Shaping a nanobody for a sugar transporter subunit

The starting design is a 117-residue nanobody that sits across a helix and a neighbouring strand of its target, PTS sugar transporter subunit IIB from Lactobacillaceae. All structures and binding outcomes here are computed, and none comes from an experiment.

Target: MKVLVTCRNGMGTSTMLTVQVQNVASKNGWDVDCEHASLDAVGSFHGDLIISLSDVAQELKDEGVKTPIIGINSLMDANEIEQKMTPYIGK

Starting design: QLQLVESGGGLVQAGGSLRLSCTASGSVDLMGWFRQGPGKEREFVAYIDLSDGGTYYADSVKGRFTISRDNAKNTLYLQMNSLKSEDTAVYYCAATRRSGPFGRIVWGKGTRVTVSS

Predicted starting complex, target first:
Amino acid sequence: MKVLVTCRNGMGTSTMLTVQVQNVASKNGWDVDCEHASLDAVGSFHGDLIISLSDVAQELKDEGVKTPIIGINSLMDANEIEQKMTPYIGK
Amino acid sequence: QLQLVESGGGLVQAGGSLRLSCTASGSVDLMGWFRQGPGKEREFVAYIDLSDGGTYYADSVKGRFTISRDNAKNTLYLQMNSLKSEDTAVYYCAATRRSGPFGRIVWGKGTRVTVSS
């Protein structure tokens, strides 16, 4: 499964969220290929799932982005990340 | 061929200090330190925000650990003071490598820190 982690500013928050996504995938044995980028790159992404903080996720949905998007409320909450990713694993 | 090499780990008594180093052999942005204790998941320790240089720490290490970066030497540091037995872990350096607009996380091999009481 190809995942894009994105944030408004590109490098800070998306890098940390990417590490958390990788930790959750490793813990659960999920096959996840994860990249990160600023919002500018969302249009170039051709994968399966987008992950961001909740405010950014809502903006992307409002803009009509077709790729499934999940929004994370707490960057450091691995349980939230796991719970929200689980429905998309294996699709 | 990119490599991240951590060094500075070892055995130290509680209350002691160690300084970890991470040197990159390629073009990457060194960003932070993570650790994995025995039987535990890898956890965040310290991070430098690439956009503004701000530093962030896990609550468990605030006031005891200091992250810093020397761009001229392409090296990331973690100064660890007032070490506790719960700090025992393999410490990993993390960096991001960009390809076009996308980045990927690159990890070092780890350096072991053992804190004895």
């Amino acid at each position: 499964m190809k995942v894009l982690v994105t944030c408004r500013n590109g490098m800070g928050t998306s890098t940390m969220l990417t590490v958390q996504v990788q930790n959750v995938a490793s813990k659960n044995g999920w096959d996840v290929d994860c990249e990160h980028a600023s919002l500018d790159a969302v249009g170039s992404f051709h994968g399966d799932l987008i992950i961001s903080l909740s405010d950014v996720a809502q903006e992307l949905k409002d803009e009509g982005v077709k790729t499934p998007i999940i929004g994370i409320n707490s960057l450091m909450d691995a349980n939230e990340i796991e719970q929200k990713m689980t429905p998309y694993i294996g699709k | 061929q990119l490599q991240l090499v951590e060094s500075g780990g070892g055995l130290v008594q509680a209350g002691g200090s160690l300084r970890l180093s991470c040197t990159a052999s390629g073009s990457v942005d060194l960003m932070g330190w993570f650790r994995q204790g025995p039987g535990k998941e890898r956890e965040f320790v310290a991070y430098i925000d690439l956009s503004d240089g701000g530093t962030y720490y896990a609550d468990s290490v605030k006031g005891r650990f200091t992250i810093s970066r020397d761009n001229a030497k392409n090296t990331l540091y973690l100064q660890m003071n007032s070490l506790k037995s719960e700090d025992t872990a393999v410490y990993y350096c993390a960096a991001t490598r960009r390809s076009g607009p996308f980045g990927r996380i690159v990890w070092g091999k780890g350096t072991r820190v053992t804190v004895s009481s």

Numbering runs sequentially along each chain and follows no antibody scheme. The nanobody's Phe34, Phe44, Tyr47, Ile105 and Trp107 cover the target helix around Thr15, Met16 and Val19. Its Gly103 pairs with the backbone of target His36 on the strand, Arg104 forms salt bridges with target Asp33 and Glu35, and Phe102 rests among target Leu4, Ala37 and Phe45. Each trial alters the reference, the best nanobody so far.

Does phenylalanine in place of Leu50, with tryptophan in place of Ile105, undermine the starting design? Prediction: yes, severely. Leu50 lies against target Met11 and Ile105 against the helix, but the variant cannot be placed reliably on the target. The larger rings may crowd these sites.

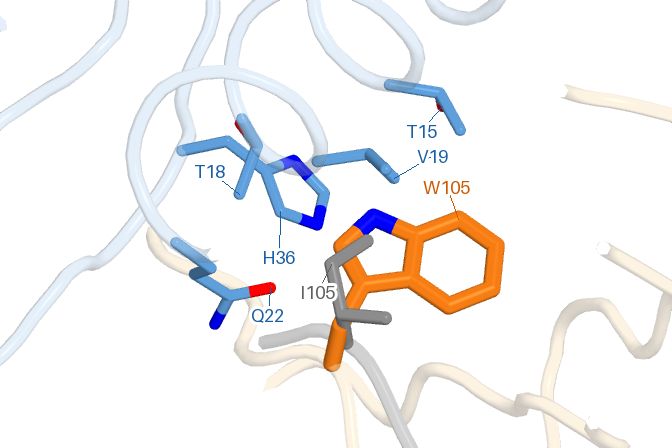
Tryptophan in place of Ile105 near target Thr15, Thr18 and Val19, with the old side chain gray, the new one orange and target residues blue. Only one of the repeated predictions is pictured each time, with dashes for its possible hydrogen bonds; the text follows the consensus of the predictions, so the two can differ.

Is the nanobody stronger, weaker or unchanged with glutamate in place of Pro101 and tyrosine in place of Gly103? Prediction: essentially unchanged, so neither is kept. Glu101 adds a hydrogen bond to target Ser44. Tyr103 retains the backbone pairing and lays its ring against target Met11 and His36. Losses elsewhere, including hydrogen bonds from the nanobody's Tyr47 and Thr96, may offset these gains.

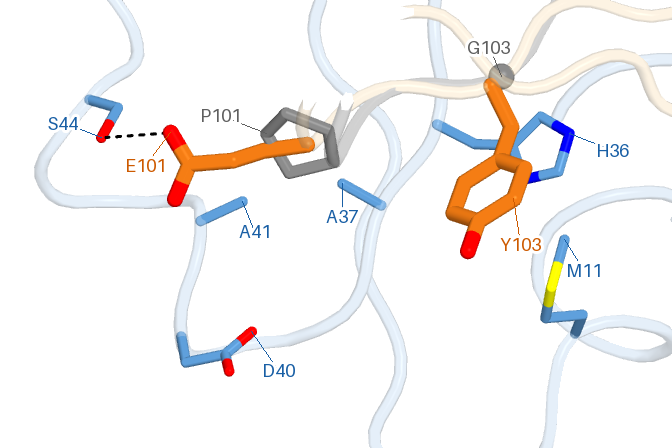
Tyrosine in place of Gly103 and glutamate in place of Pro101, with target Met11, His36 and Ser44.

What happens to binding with leucine in place of Met31 and threonine in place of Ile105? Prediction: it stays about level, and the reference stands. Leu31 meets target Thr15 as methionine does, while Thr105 only grazes the helix. Some loss of packing at 105 therefore seems tolerable.

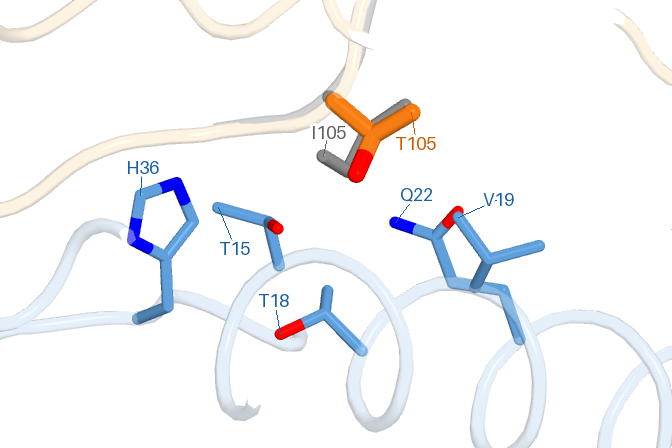
Threonine in place of Ile105, with target Thr18, Val19 and Gln22.

Do glutamates in place of Thr96 and Pro101, plus tyrosine in place of Gly103, undermine the reference? Prediction: no, the variant keeps pace, though it is not adopted. This is the second trial with Glu96 added. Glutamate hydrogen bonds to target Thr15 as well as His36, threonine's partner, yet brings no clear benefit in this combination.

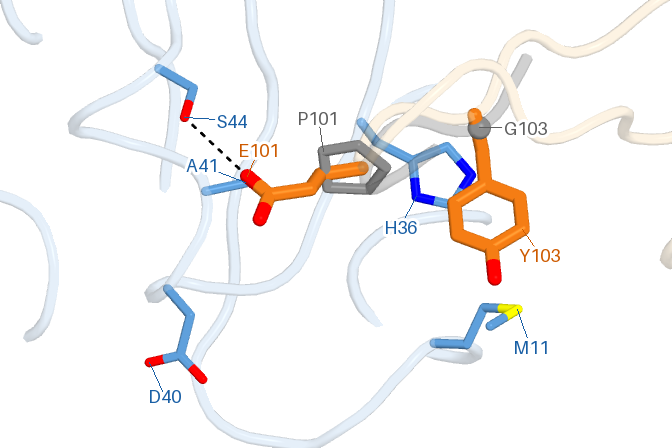
Glutamate in place of Pro101 and tyrosine in place of Gly103, with target Met11, His36 and Ala41.

Stronger, weaker or no change: where does threonine in place of Val28, with tyrosine in place of Gly103, belong? Prediction: a stronger binder, and both substitutions carry forward. Tyr103 again covers target Met11 and His36, offering surface that glycine lacks, and the nanobody's Leu30 also reaches that methionine, although a salt bridge to target Lys27 goes. Position 28 has no lasting contact before or after. The ring is a tempting explanation, but its earlier combinations bring no gain, so neither substitution takes sole credit.

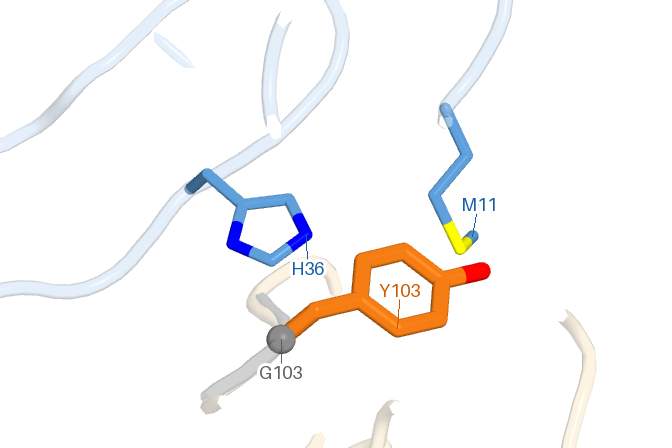
Tyrosine in place of Gly103, with target Met11 and His36.

How does binding respond to phenylalanine in place of Tyr47, isoleucine in place of Thr96 and tryptophan in place of Phe102? Prediction: it falls sharply. Phe47 and Ile96 keep their predecessors' contacts and add target Thr15. Trp102, however, loses target Leu4, Ser44 and Phe45, and nearby Arg104 loses its salt bridge to target Asp33. The double ring may fit poorly where phenylalanine settles.

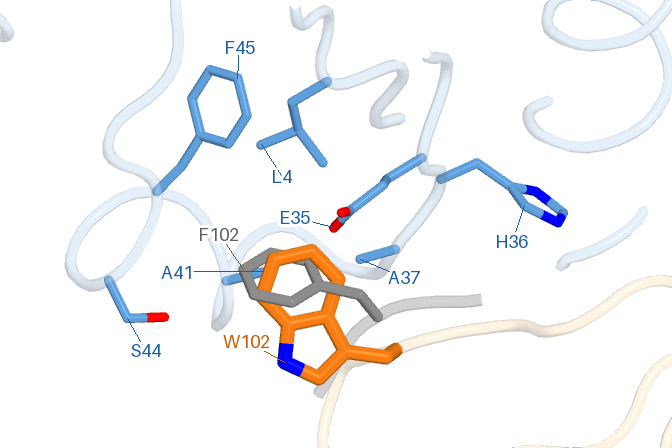
Tryptophan in place of Phe102, with target Leu4, Ala37 and Phe45.

Is the reference undermined by histidines in place of Phe102 and Ile105, with tyrosine in place of Arg104? Prediction: yes, badly. His102 hydrogen bonds to target Glu35 but leaves target Leu4 and Phe45, while Tyr104 gives up arginine's salt bridges and finds no steady partner. His105 gains a hydrogen bond to target His36. The new polar contacts apparently cannot repay the lost hydrophobic packing and charge pairing.

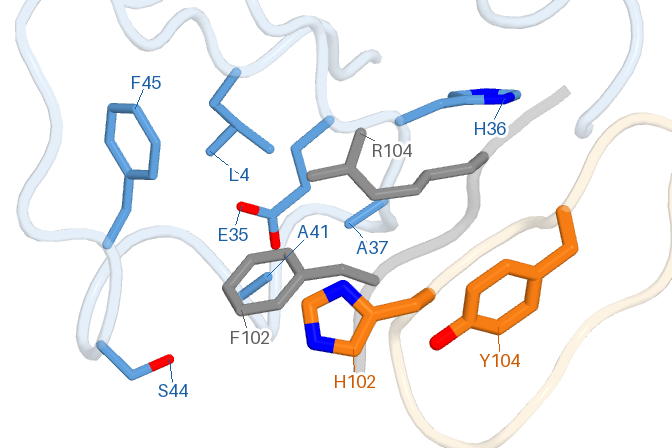
Histidine in place of Phe102 and tyrosine in place of Arg104, with target Leu4, Glu35 and Phe45.

Do glycine in place of Leu30, serine in place of Asp52 and glutamate in place of Thr96 make a stronger, weaker or equivalent binder? Prediction: a far stronger one, which becomes the reference. Glu96 stays against target Met11 and adds hydrogen bonds to target Thr15 and His36, both suitable donors for a carboxylate. Gly30 only brushes target Met11, and position 52 has no steady contact in either form. Meanwhile, Tyr47 trades target Met16 for Met11 and Thr15, and Tyr56 reaches target Gly12. Since Glu96 makes little difference in the fourth trial, the gain may depend on its companions or this wider resettling.

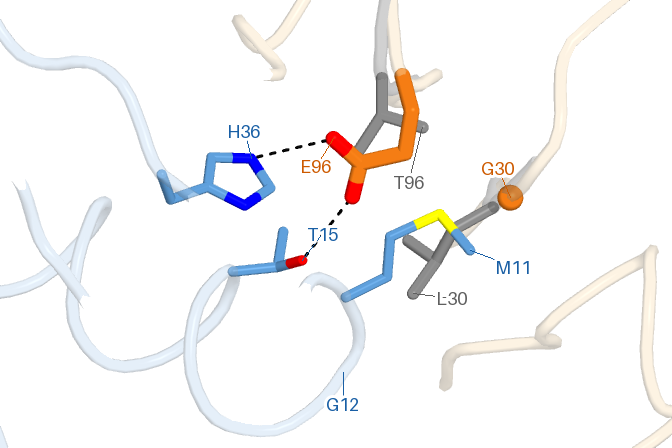
Glutamate in place of Thr96 and glycine in place of Leu30, with target Met11, Thr15 and His36.

What follows from asparagine in place of Tyr56, histidine in place of Arg104 and serine in place of Ile105? Prediction: greatly reduced binding. Asn56 loses target Gly12 and Met16. His104, shorter than arginine and mostly uncharged, loses the salt bridges and a hydrogen bond to the backbone of target Cys34. Ser105 swaps helix packing for a hydrogen bond to target His36, and the whole nanobody shifts.

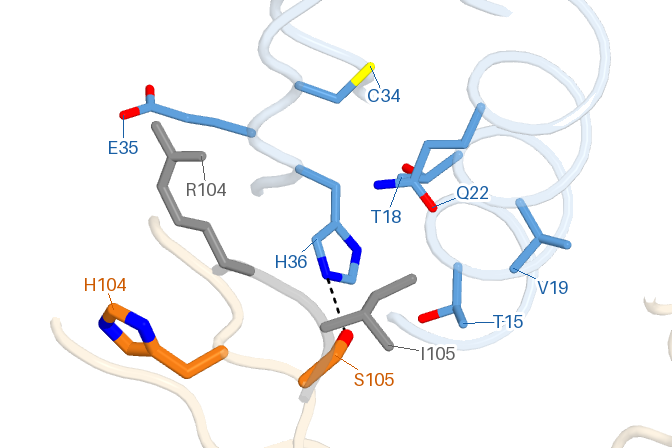
Serine in place of Ile105 and histidine in place of Arg104, with target Thr15, Glu35 and His36.

Does threonine in place of Tyr56, with phenylalanine in place of Pro101, erode what the reference does well? Prediction: yes, by a wide margin. Phe101 meets only target Ala41, as proline does. Thr56 loses target Gly12 and scarcely reaches target Met16. The missing tyrosine ring is a plausible cause, though losing proline's restraint on the loop could also matter.

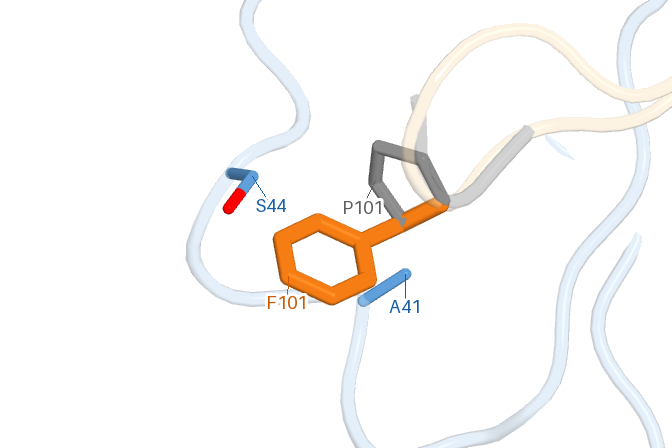
Phenylalanine in place of Pro101, with target Ala41 and Ser44.

Which label suits histidine in place of Tyr103 with leucine in place of Ile105: stronger, weaker or unchanged? Prediction: a weaker binder. His103 keeps the backbone pairing and its contacts with target Met11 and His36, but misses target Gly10. Leu105 holds target Thr15 while losing Thr18, and Tyr56 slips off target Met16. These modest losses seem to add up.

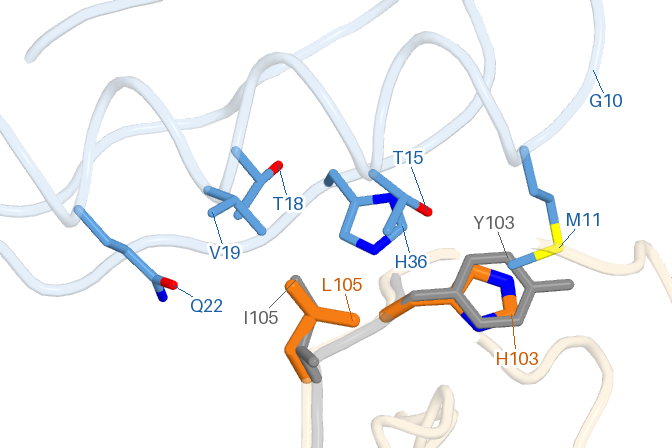
Histidine in place of Tyr103 and leucine in place of Ile105, with target Gly10, Met11 and Thr18.

What is the consequence of glutamine in place of Tyr47, threonine in place of Tyr103 and lysine in place of Arg104? Prediction: much poorer binding. The variant removes two rings from around target Met11, and lysine keeps arginine's charge without its broad hydrogen-bonding tip. No dependable arrangement of the complex emerges, so contacts cannot show which loss matters most.

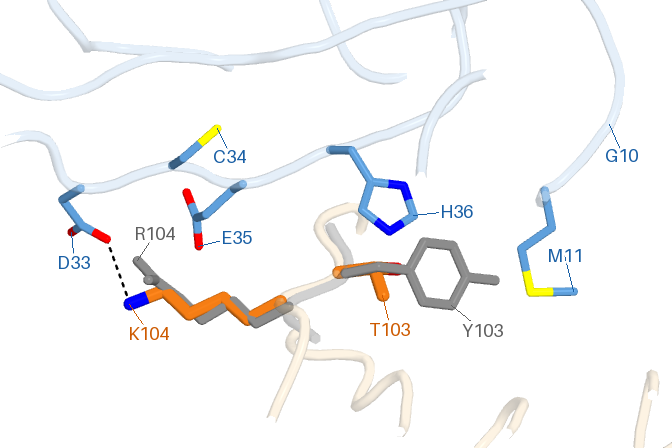
Lysine in place of Arg104 and threonine in place of Tyr103, with target Met11, Asp33 and Glu35.

Does histidine in place of Tyr103, with tyrosine in place of Ile105, undermine the reference? Prediction: yes, heavily, and the nanobody's placement becomes uncertain. Only position 105 differs from the eleventh trial, where leucine gives a milder setback. This suggests that a large ring is hard to accommodate beside target Thr15 and Thr18.

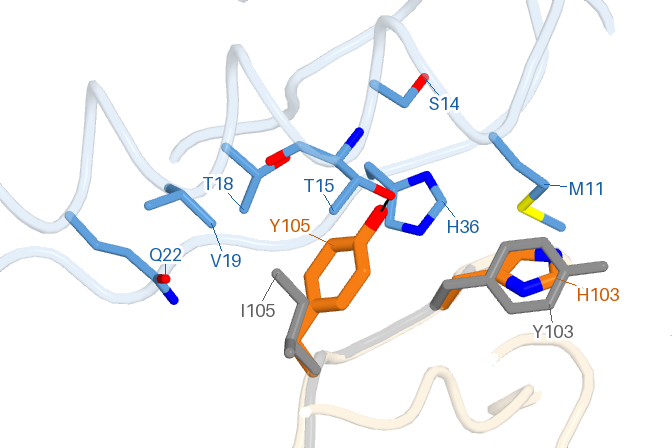
Tyrosine in place of Ile105 and histidine in place of Tyr103, with target Met11, Thr15 and Thr18.

Is binding stronger, weaker or the same with tyrosine in place of Ser51, threonine in place of Tyr56 and glutamine in place of Glu96? Prediction: far weaker. Tyr51 loses serine's faint touch on target Met11, and Thr56 leaves target Gly12 and Met16. Uncharged Gln96 still hydrogen bonds to target Thr15 but merely rests against target His36. Any of these could contribute.

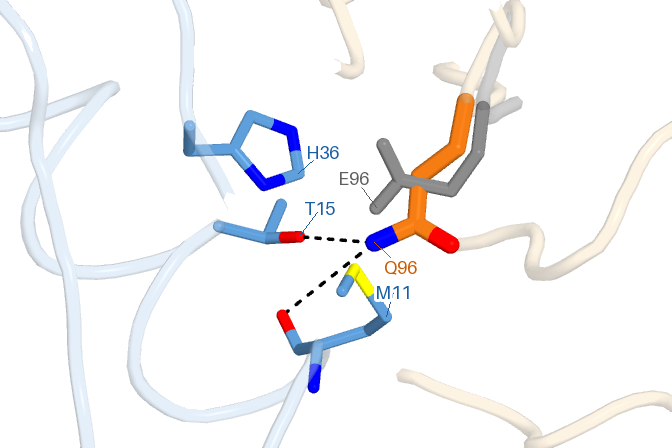
Glutamine in place of Glu96, with target Met11, Thr15 and His36.

How does binding fare with tyrosine in place of Asp29, leucine in place of Met31 and asparagine in place of Glu96? Prediction: it drops steeply. Position 29 still touches target Met11, and position 31 remains without a steady partner. The shorter Asn96 keeps glutamate's hydrogen bonds but loses target Met11, while Tyr56 loses target Gly12 and Phe102 loses target Ala41. Reach or charge at 96 may matter, though the contacts only partly explain so large a drop.

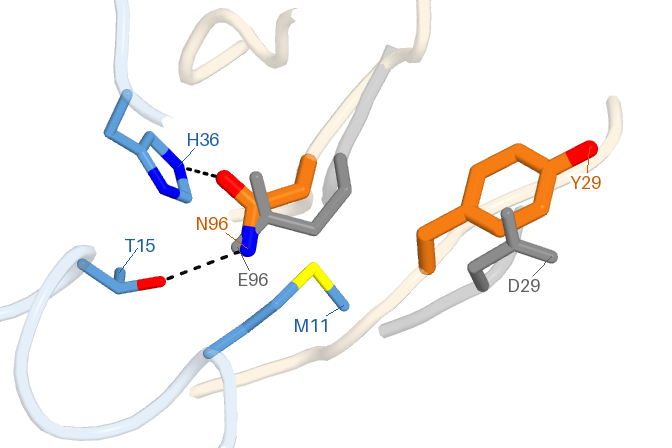
Asparagine in place of Glu96 and tyrosine in place of Asp29, with target Met11, Thr15 and His36.

Do tryptophan in place of Tyr47, asparagine in place of Tyr103 and phenylalanine in place of Ile105 undermine the reference? Prediction: yes, profoundly. The nanobody finds no reliable position, leaving its new contacts unknown. Altered packing around target Met11 and another large ring beside the helix are both possible causes.

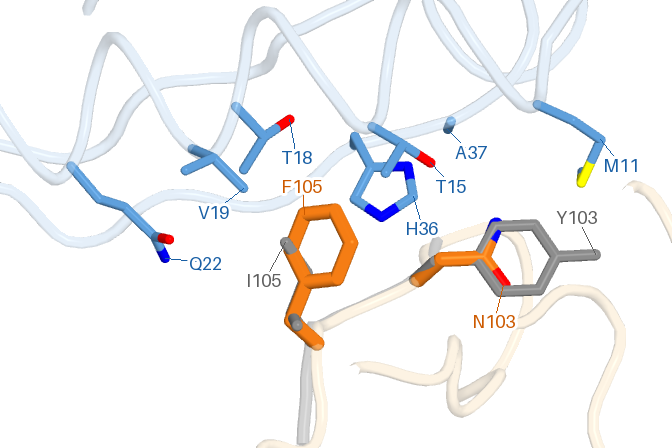
Phenylalanine in place of Ile105 and asparagine in place of Tyr103, with target Met11, Thr18 and His36.

The best design overall comes from the eighth trial. It carries threonine in place of Val28, glycine in place of Leu30, serine in place of Asp52, glutamate in place of Thr96 and tyrosine in place of Gly103. Its interface is modelled with confidence, and it is predicted to bind far better than the start.

Final design: QLQLVESGGGLVQAGGSLRLSCTASGSTDGMGWFRQGPGKEREFVAYIDLSSGGTYYADSVKGRFTISRDNAKNTLYLQMNSLKSEDTAVYYCAAERRSGPFYRIVWGKGTRVTVSS

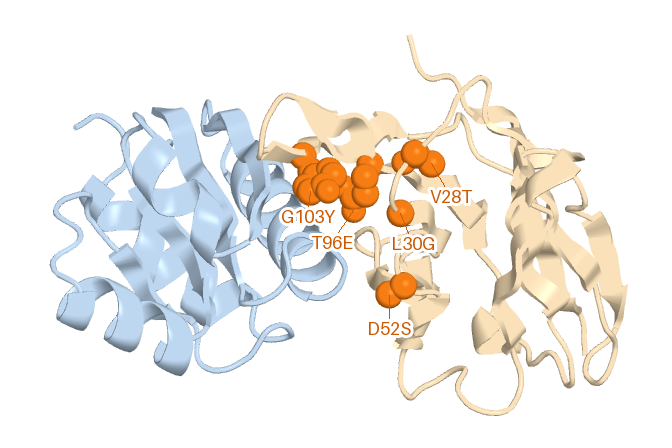
The final complex, with the target pale blue, the nanobody pale orange and side chains that differ from the start as orange spheres.

For this target, the predictions favor an interface centred on the nanobody's long binding loop. They prefer glutamate at 96, linking target Thr15 and His36; phenylalanine at 102, reaching target Leu4 and Phe45; tyrosine at 103, covering target Gly10, Met11 and His36 while pairing with the strand; and arginine at 104, facing target Asp33 and Glu35. Tyrosines at 47 and 56 supply broad surfaces around target Gly12, and a compact branched residue such as isoleucine suits 105.

Because the substitutions come in groups, these preferences are inferences. The predictions argue against putting rings at 105, shrinking the interface tyrosines, trading Glu96 for a neutral amide, or replacing Phe102 or Arg104, even when the variant gains a hydrogen bond.